How can a small helical protein hold on to a surface of aromatic rings with acidic side chains among them? It has to cover the rings, offer partners to their polar groups and place its own charges with care. That is the problem posed by this site on a cyclophilin-like domain-containing protein.

Target sequence: MELRLTIGDTVLTGSLVDNTTSHDFRALLPLTVTLRDYEETEKVCDLPRRLSTDDASTGLNPEVGDITYYAPWGNLAIFYRDFDYASGLVKLGHIDSGIRLFENATEEFTVTIDLVDEPTS

Starting minibinder, 69 residues: MLSEREIIYKAFVATMEKMLEFSTEEEKELYELVKEKGNPTDEEFALMKKVIKVNAIGFRMELKKVLEQ

In silico complex, binder last:
Amino acid sequence: MELRLTIGDTVLTGSLVDNTTSHDFRALLPLTVTLRDYEETEKVCDLPRRLSTDDASTGLNPEVGDITYYAPWGNLAIFYRDFDYASGLVKLGHIDSGIRLFENATEEFTVTIDLVDEPTS
Amino acid sequence: MLSEREIIYKAFVATMEKMLEFSTEEEKELYELVKEKGNPTDEEFALMKKVIKVNAIGFRMELKKVLEQ
Repeated sequence: MELRLTIGDTVLTGSLVDNTTSHDFRALLPLTVTLRDYEETEKVCDLPRRLSTDDASTGLNPEVGDITYYAPWGNLAIFYRDFDYASGLVKLGHIDSGIRLFENATEEFTVTIDLVDEPTS
Repeated sequence: MLSEREIIYKAFVATMEKMLEFSTEEEKELYELVKEKGNPTDEEFALMKKVIKVNAIGFRMELKKVLEQ
């Protein structure tokens, strides 16, 4: 399942993994959010509701490009640096390329996230 | 003025309150024990530090709140 992330004129692509939480996240799309920096490792935003984690493993070592859900706080977190193991994280997907845009952003920015299912021309 | 130890304790308790359903039974037991007492022993504090390592993201969020009070 492919994602499209649009930031102004820039379009990045990513993918969703196959778990209960990623499916629930997909149901929120299209989604427009404002990402803010957290501790120089990740960009975060709130979501309109909490996601189901019934079936998903919670806890992982984030890697550069990972799109995650931080279940105890209910926020989206996109990592642009590796991080130590963290309980409560659920992997939703991964950004294929362009993650350095996130690392280089010093201010908040708006992202529109949607699915790349069919040509929309 | 809060000591470093008390700052860490407050942030730990606040962190674990959000983490309970994602925690092991040992972690829950430690949380309940230190929450009730309010002043962990050196042994309890060392155990808290181990739990903090795997909850570092949430702990840092709560630590900032404690420090900003």

The binder's third helix lies against target Tyr38, Tyr70, Trp73 and Phe83, while its first helix and a loop meet the target loop around Pro72. Every structure and binding effect here is computed, and none is measured. Each mutant is made from the baseline, the best design so far, and compared with it.

## K18V

Binder Lys18, in the first helix, rests against target Trp73. What happens when K18V puts a short, branched hydrocarbon there?

Prediction: Computed binding stays about level, and the baseline stands. Valine touches target Pro72 as well as Trp73, but an added contact need not bring a net gain.

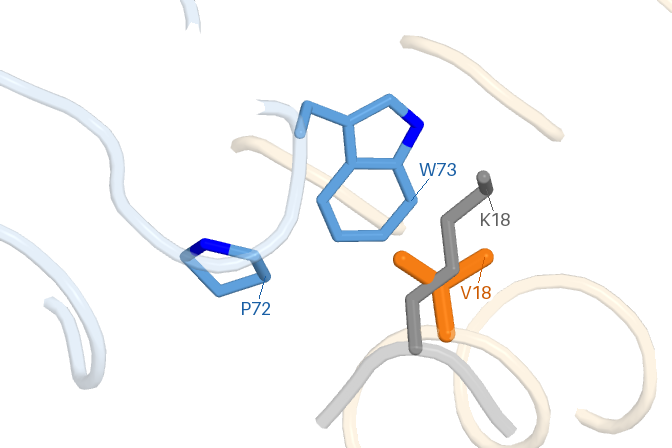
K18V beside target Pro72 and Trp73, with the old side chain gray, the new one orange and target residues blue. In every panel, a dashed line is a polar contact in that particular model; the description keeps to bonds found in a majority of the models.

## K18Y

Would a ring suit target Trp73 better than the flexible chain of binder Lys18, as in K18Y?

Prediction: The mutant is about equal by the score, so lysine stays. Tyrosine also reaches target Pro72 and Trp73, suggesting that this position accepts quite different shapes in the starting design.

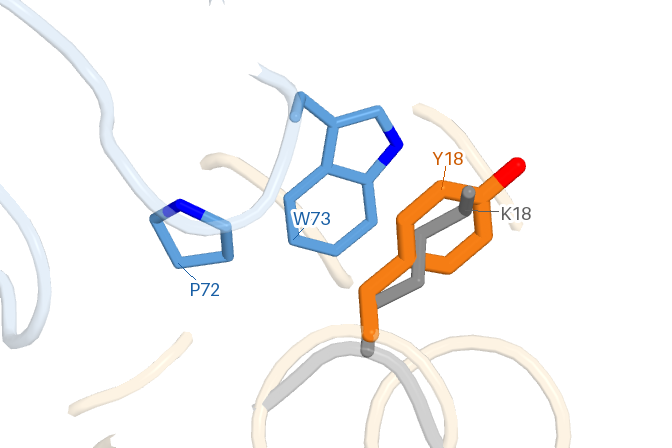
K18Y with target Pro72 and Trp73.

## I57V

Binder Ile57, in the third helix, sits among target Tyr70, Phe79, Phe83 and Leu89, and its backbone hydrogen-bonds to Tyr38. What does removing one carbon with I57V do?

Prediction: Computed binding goes down, and isoleucine is kept. The mutant cannot be placed reliably on the target, so its contacts are unknown. Valine may be too short to fill this hydrophobic patch.

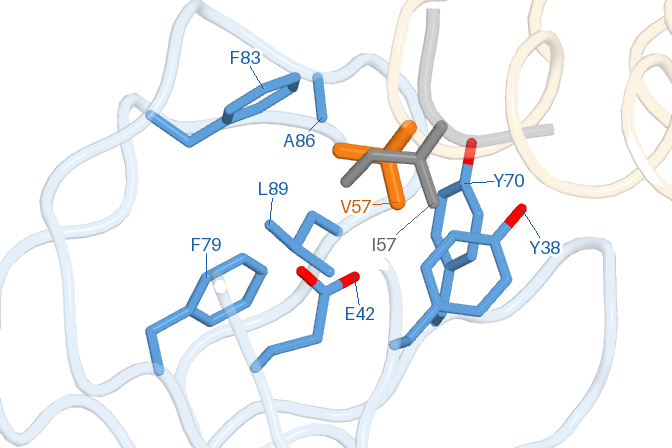
I57V among target Tyr38, Tyr70, Phe79, Phe83 and Leu89.

## M61S

A turn further along, binder Met61 lies against target Tyr38, Tyr70 and Trp73, with a backbone hydrogen bond to Tyr38. How does the small, polar side chain of M61S fare?

Prediction: Computed binding goes up, and this mutant becomes the baseline. Ser61 keeps the backbone bond but gives up methionine's packing. Binder Ile57 also loses touch with target Phe79, and binder Glu62 loses its hydrogen bond to target Trp73. These losses do not explain the gain, though methionine may have crowded the rings.

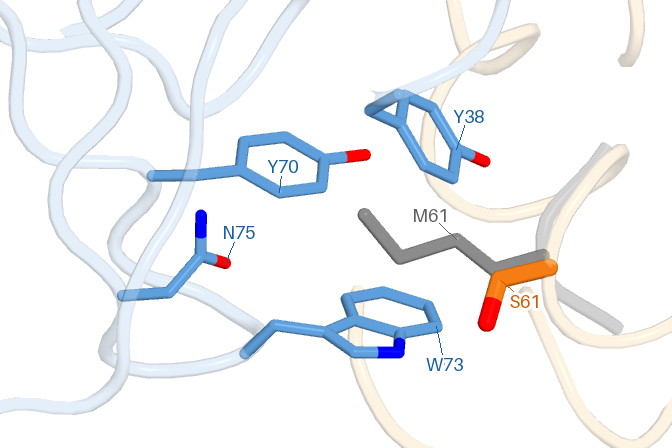
M61S with target Tyr38, Tyr70, Trp73 and Asn75.

## E62F

Binder Glu62, in the third helix, still leans on target Trp73. What if E62F offers that tryptophan an aromatic neighbour?

Prediction: The mutant is far inferior by the score and is set aside. No dependable arrangement of the complex emerges. Glutamate's polar end may supply something that a phenyl ring cannot.

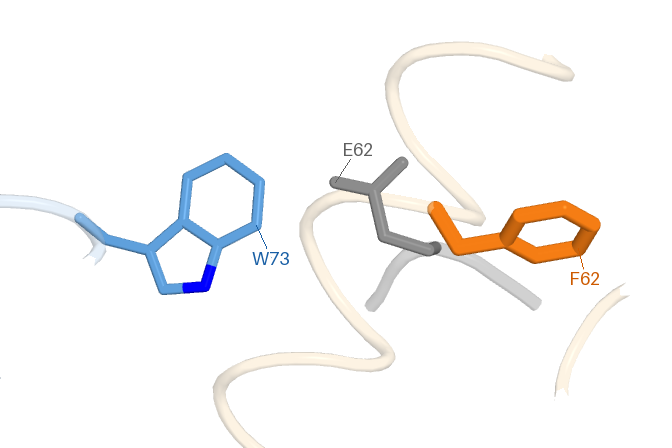
E62F beside target Trp73.

## F22M

From a binder loop, Phe22 touches target Thr58, Ala71, Pro72 and Gly88. Can another large nonpolar residue do the same job in F22M?

Prediction: Computed binding goes down sharply, so Phe22 remains. The mutant's position on the target is uncertain. A flat, rigid ring probably covers the proline and its small neighbours better than a flexible chain.

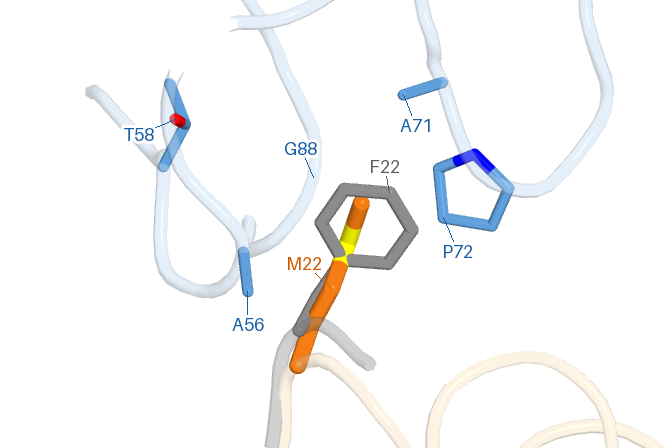
F22M with target Thr58, Ala71, Pro72 and Gly88.

## K18S

With Ser61 in place, binder Lys18 still contacts target Trp73. What follows when K18S makes it short and uncharged?

Prediction: By the score, this mutant is far inferior, and it is dropped. It has no trustworthy bound structure. The earlier changes here were tolerated alongside Met61, so the binder may depend more on Lys18 once methionine's packing is gone.

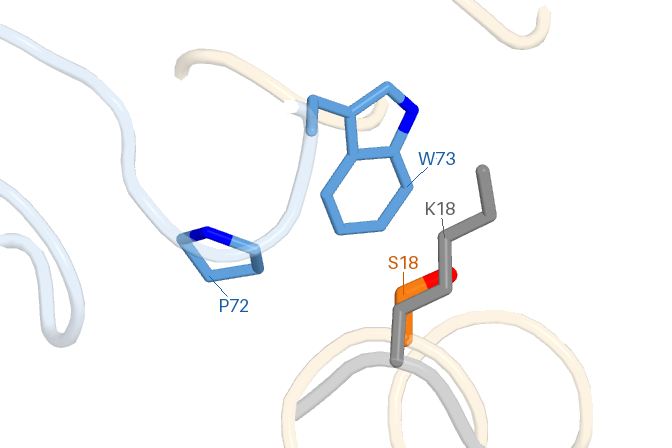
K18S, laid onto the earlier design's pose, with target Pro72 and Trp73.

## R60E

Binder Arg60, in the third helix, lies against target Phe83. How does the interface respond when R60E reverses its charge?

Prediction: Computed binding goes down a long way, and arginine stays. No binding mode can be assigned with confidence. Target Glu39 is nearby, so repulsion between carboxylates is a plausible cause, as is the loss of arginine's long chain.

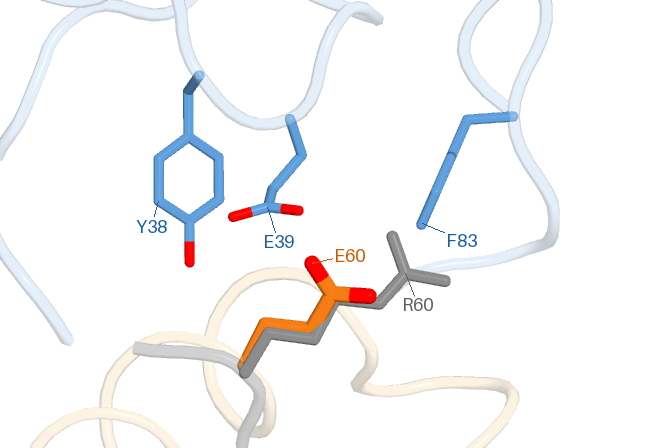
R60E with target Tyr38, Glu39 and Phe83.

## E62G

E62G removes the side chain with which binder Glu62 touches target Trp73. Does the position need one?

Prediction: The mutant is far inferior by the score, leaving the baseline as it is. Its placement is unresolved. Glycine offers no side-chain packing and tends to loosen helices, and either could contribute.

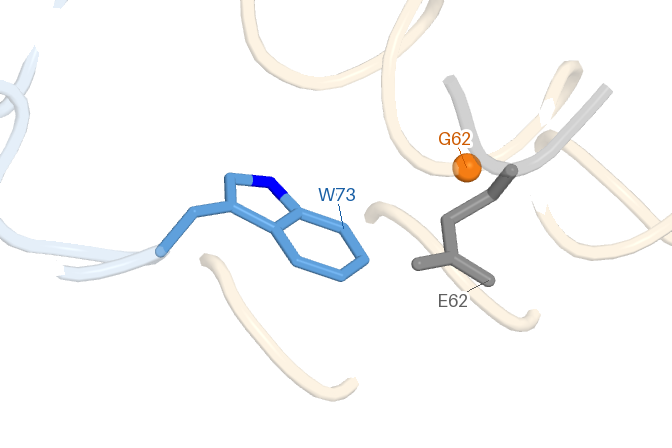
E62G beside target Trp73.

## K18I

Could a branched hydrocarbon stand in for binder Lys18 against target Trp73, as in K18I?

Prediction: Computed binding goes down steeply, and the change is discarded. There is no reliable complex to inspect. The similar valine was tolerated in the starting design, whereas both serine and isoleucine do poorly alongside Ser61. The background may therefore matter, although no single change is compared in both.

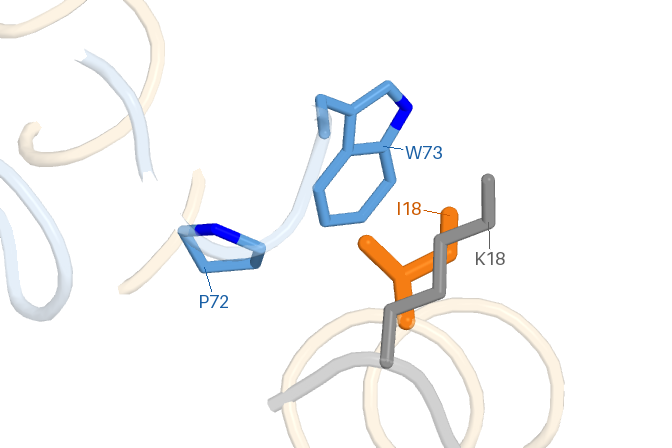
K18I, overlaid on the earlier design's pose, with target Pro72 and Trp73.

## F22L

Leucine is more compact than methionine. In F22L, can it replace the ring of binder Phe22 against target Thr58, Ala71, Pro72 and Gly88?

Prediction: This mutant is far inferior by the score, and phenylalanine is retained. Its contacts cannot be read with confidence. With both aliphatic replacements faring badly, the ring's shape seems to matter beyond its hydrophobicity.

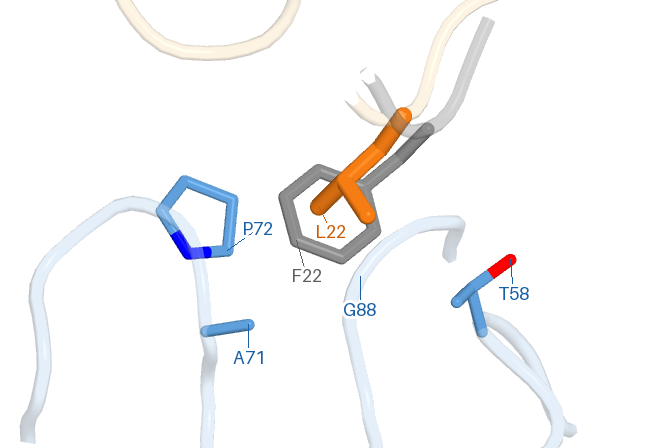
F22L with target Thr58, Ala71, Pro72 and Gly88.

## E62A

Alanine favors helices. What happens when E62A trims binder Glu62, next to target Trp73, to a methyl group?

Prediction: Computed binding goes down heavily, so Glu62 stays. The bound arrangement is again uncertain. Helix loosening cannot readily explain alanine, nor bulk glycine. What all three replacements lack is the carboxylate, which suggests a role for it that the baseline's contacts do not reveal.

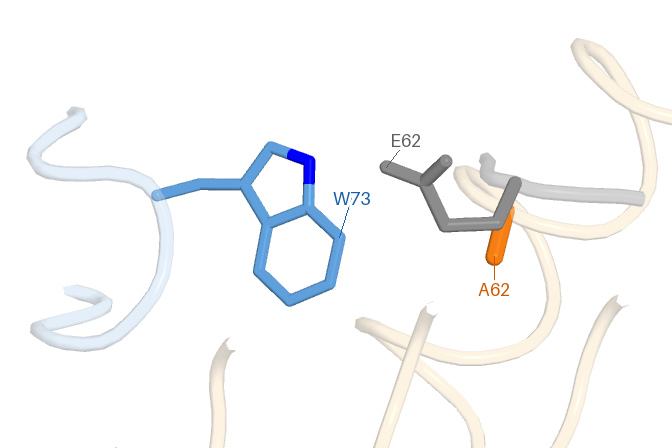
E62A beside target Trp73.

## A56E

Binder Ala56, in the third helix, only grazes target Phe83. What does the longer, charged side chain of A56E bring?

Prediction: The mutant is superior by the score, and the baseline now carries A56E/M61S. Glu56 rests against target Phe83. Its methylene groups probably reach a ring that alanine can hardly cover, while the carboxylate may stay in water.

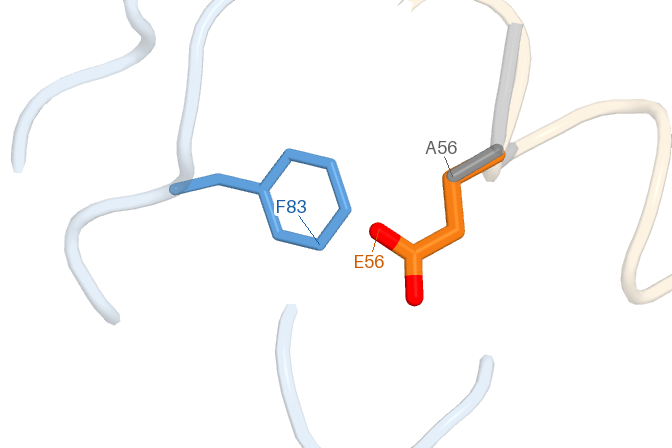
A56E beside target Phe83.

## I57R

Binder Ile57 now contacts target Tyr38, Tyr70, Phe83, Ala86 and Leu89, keeping its backbone bond to Tyr38. With target Glu42 also nearby, how does I57R fare?

Prediction: Computed binding goes down greatly, and Ile57 is kept. No credible placement is found, so there is no evidence of a salt bridge. Together with valine, this suggests a patch that needs a nonpolar side chain of a particular size.

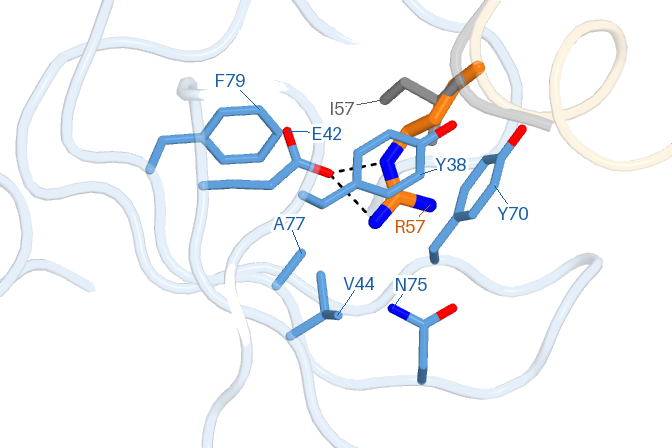
I57R among target Tyr38, Glu42, Tyr70 and Phe79.

## G58M

Binder Gly58, in the third helix, hydrogen-bonds through its backbone to target Tyr70. What happens when G58M adds a long side chain?

Prediction: Computed binding goes up, making A56E/G58M/M61S the baseline. Met58 keeps the backbone bond and lies against target Trp73. Binder Ile57 and Ser61 now touch that ring too, while binder Lys18 and Met19 leave it. Ile57 also stops packing against target Tyr38, and binder Glu56 comes near the like charge of target Asp84. Better coverage of the tryptophan by the third helix, perhaps with a steadier helix, likely outweighs these costs.

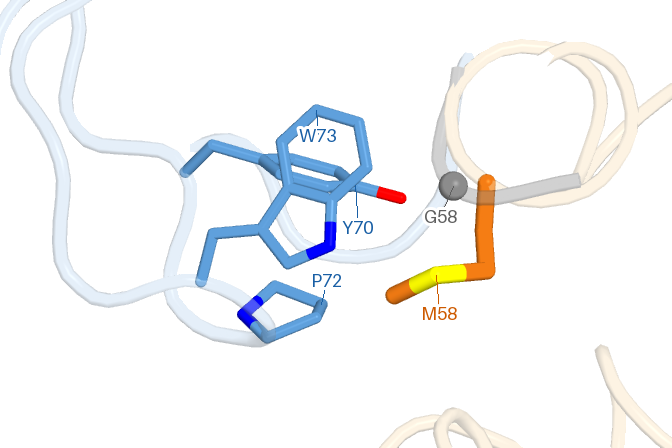
G58M with target Tyr70, Pro72 and Trp73.

## V54T

Binder Val54, in the third helix, touches target Tyr85, and its backbone hydrogen-bonds to target Ser87. Does it matter if V54T swaps a methyl for a hydroxyl?

Prediction: Computed binding is essentially unchanged, and the baseline keeps valine. Thr54 makes the same contacts, probably because its shape is similar and the hydrogen bonds use the main chain. Binder Glu56 is no longer close to target Asp84, with no evident benefit.

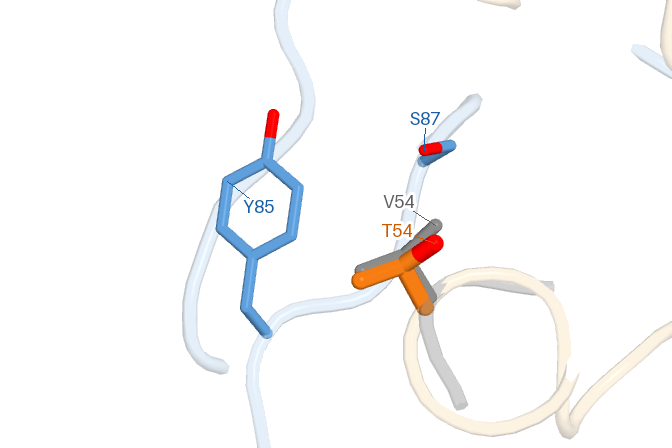
V54T with target Tyr85 and Ser87.

## What the predictions favor

The best design is A56E/G58M/M61S, which is far superior to the start by the score and has a confidently predicted interface.

Final sequence: MLSEREIIYKAFVATMEKMLEFSTEEEKELYELVKEKGNPTDEEFALMKKVIKVNEIMFRSELKKVLEQ

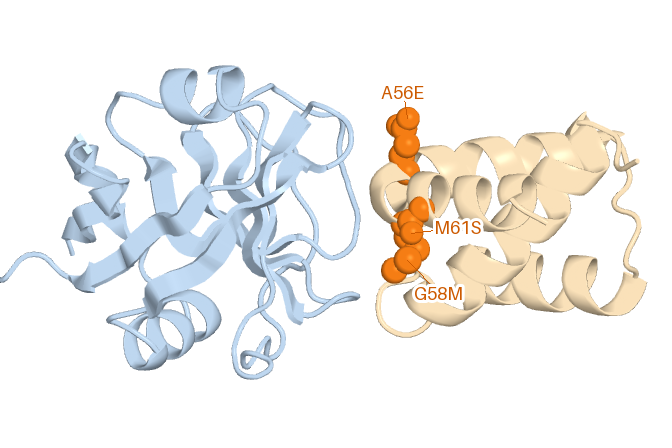
The whole final complex, with the target pale blue, the binder pale orange and side chains that differ from the start as orange spheres.

The predictions favor a helix whose backbone hydrogen-bonds to target Tyr38, Tyr70 and Ser87, with binder Ile57 filling the hydrophobic patch. Around it, they favor a side chain at binder position 56 long enough to reach target Phe83, methionine at 58 against target Trp73, and a small serine at 61. Position 54 accepts valine or threonine. Beside this helix, binder Met19 and the ring of Phe22 cover target Pro72.

Positive charge appears to suit the region of target Glu39, which in the final model touches binder Arg60 and forms a salt bridge with binder Lys64. Binder Lys18 and Glu62 are best retained: neither is among the final contacts, but replacing either in the M61S background sharply lowers computed binding.

The changes to avoid, by these predictions, are a shorter or charged residue at binder position 57, an aliphatic replacement for the ring at 22, and a negative charge at 60.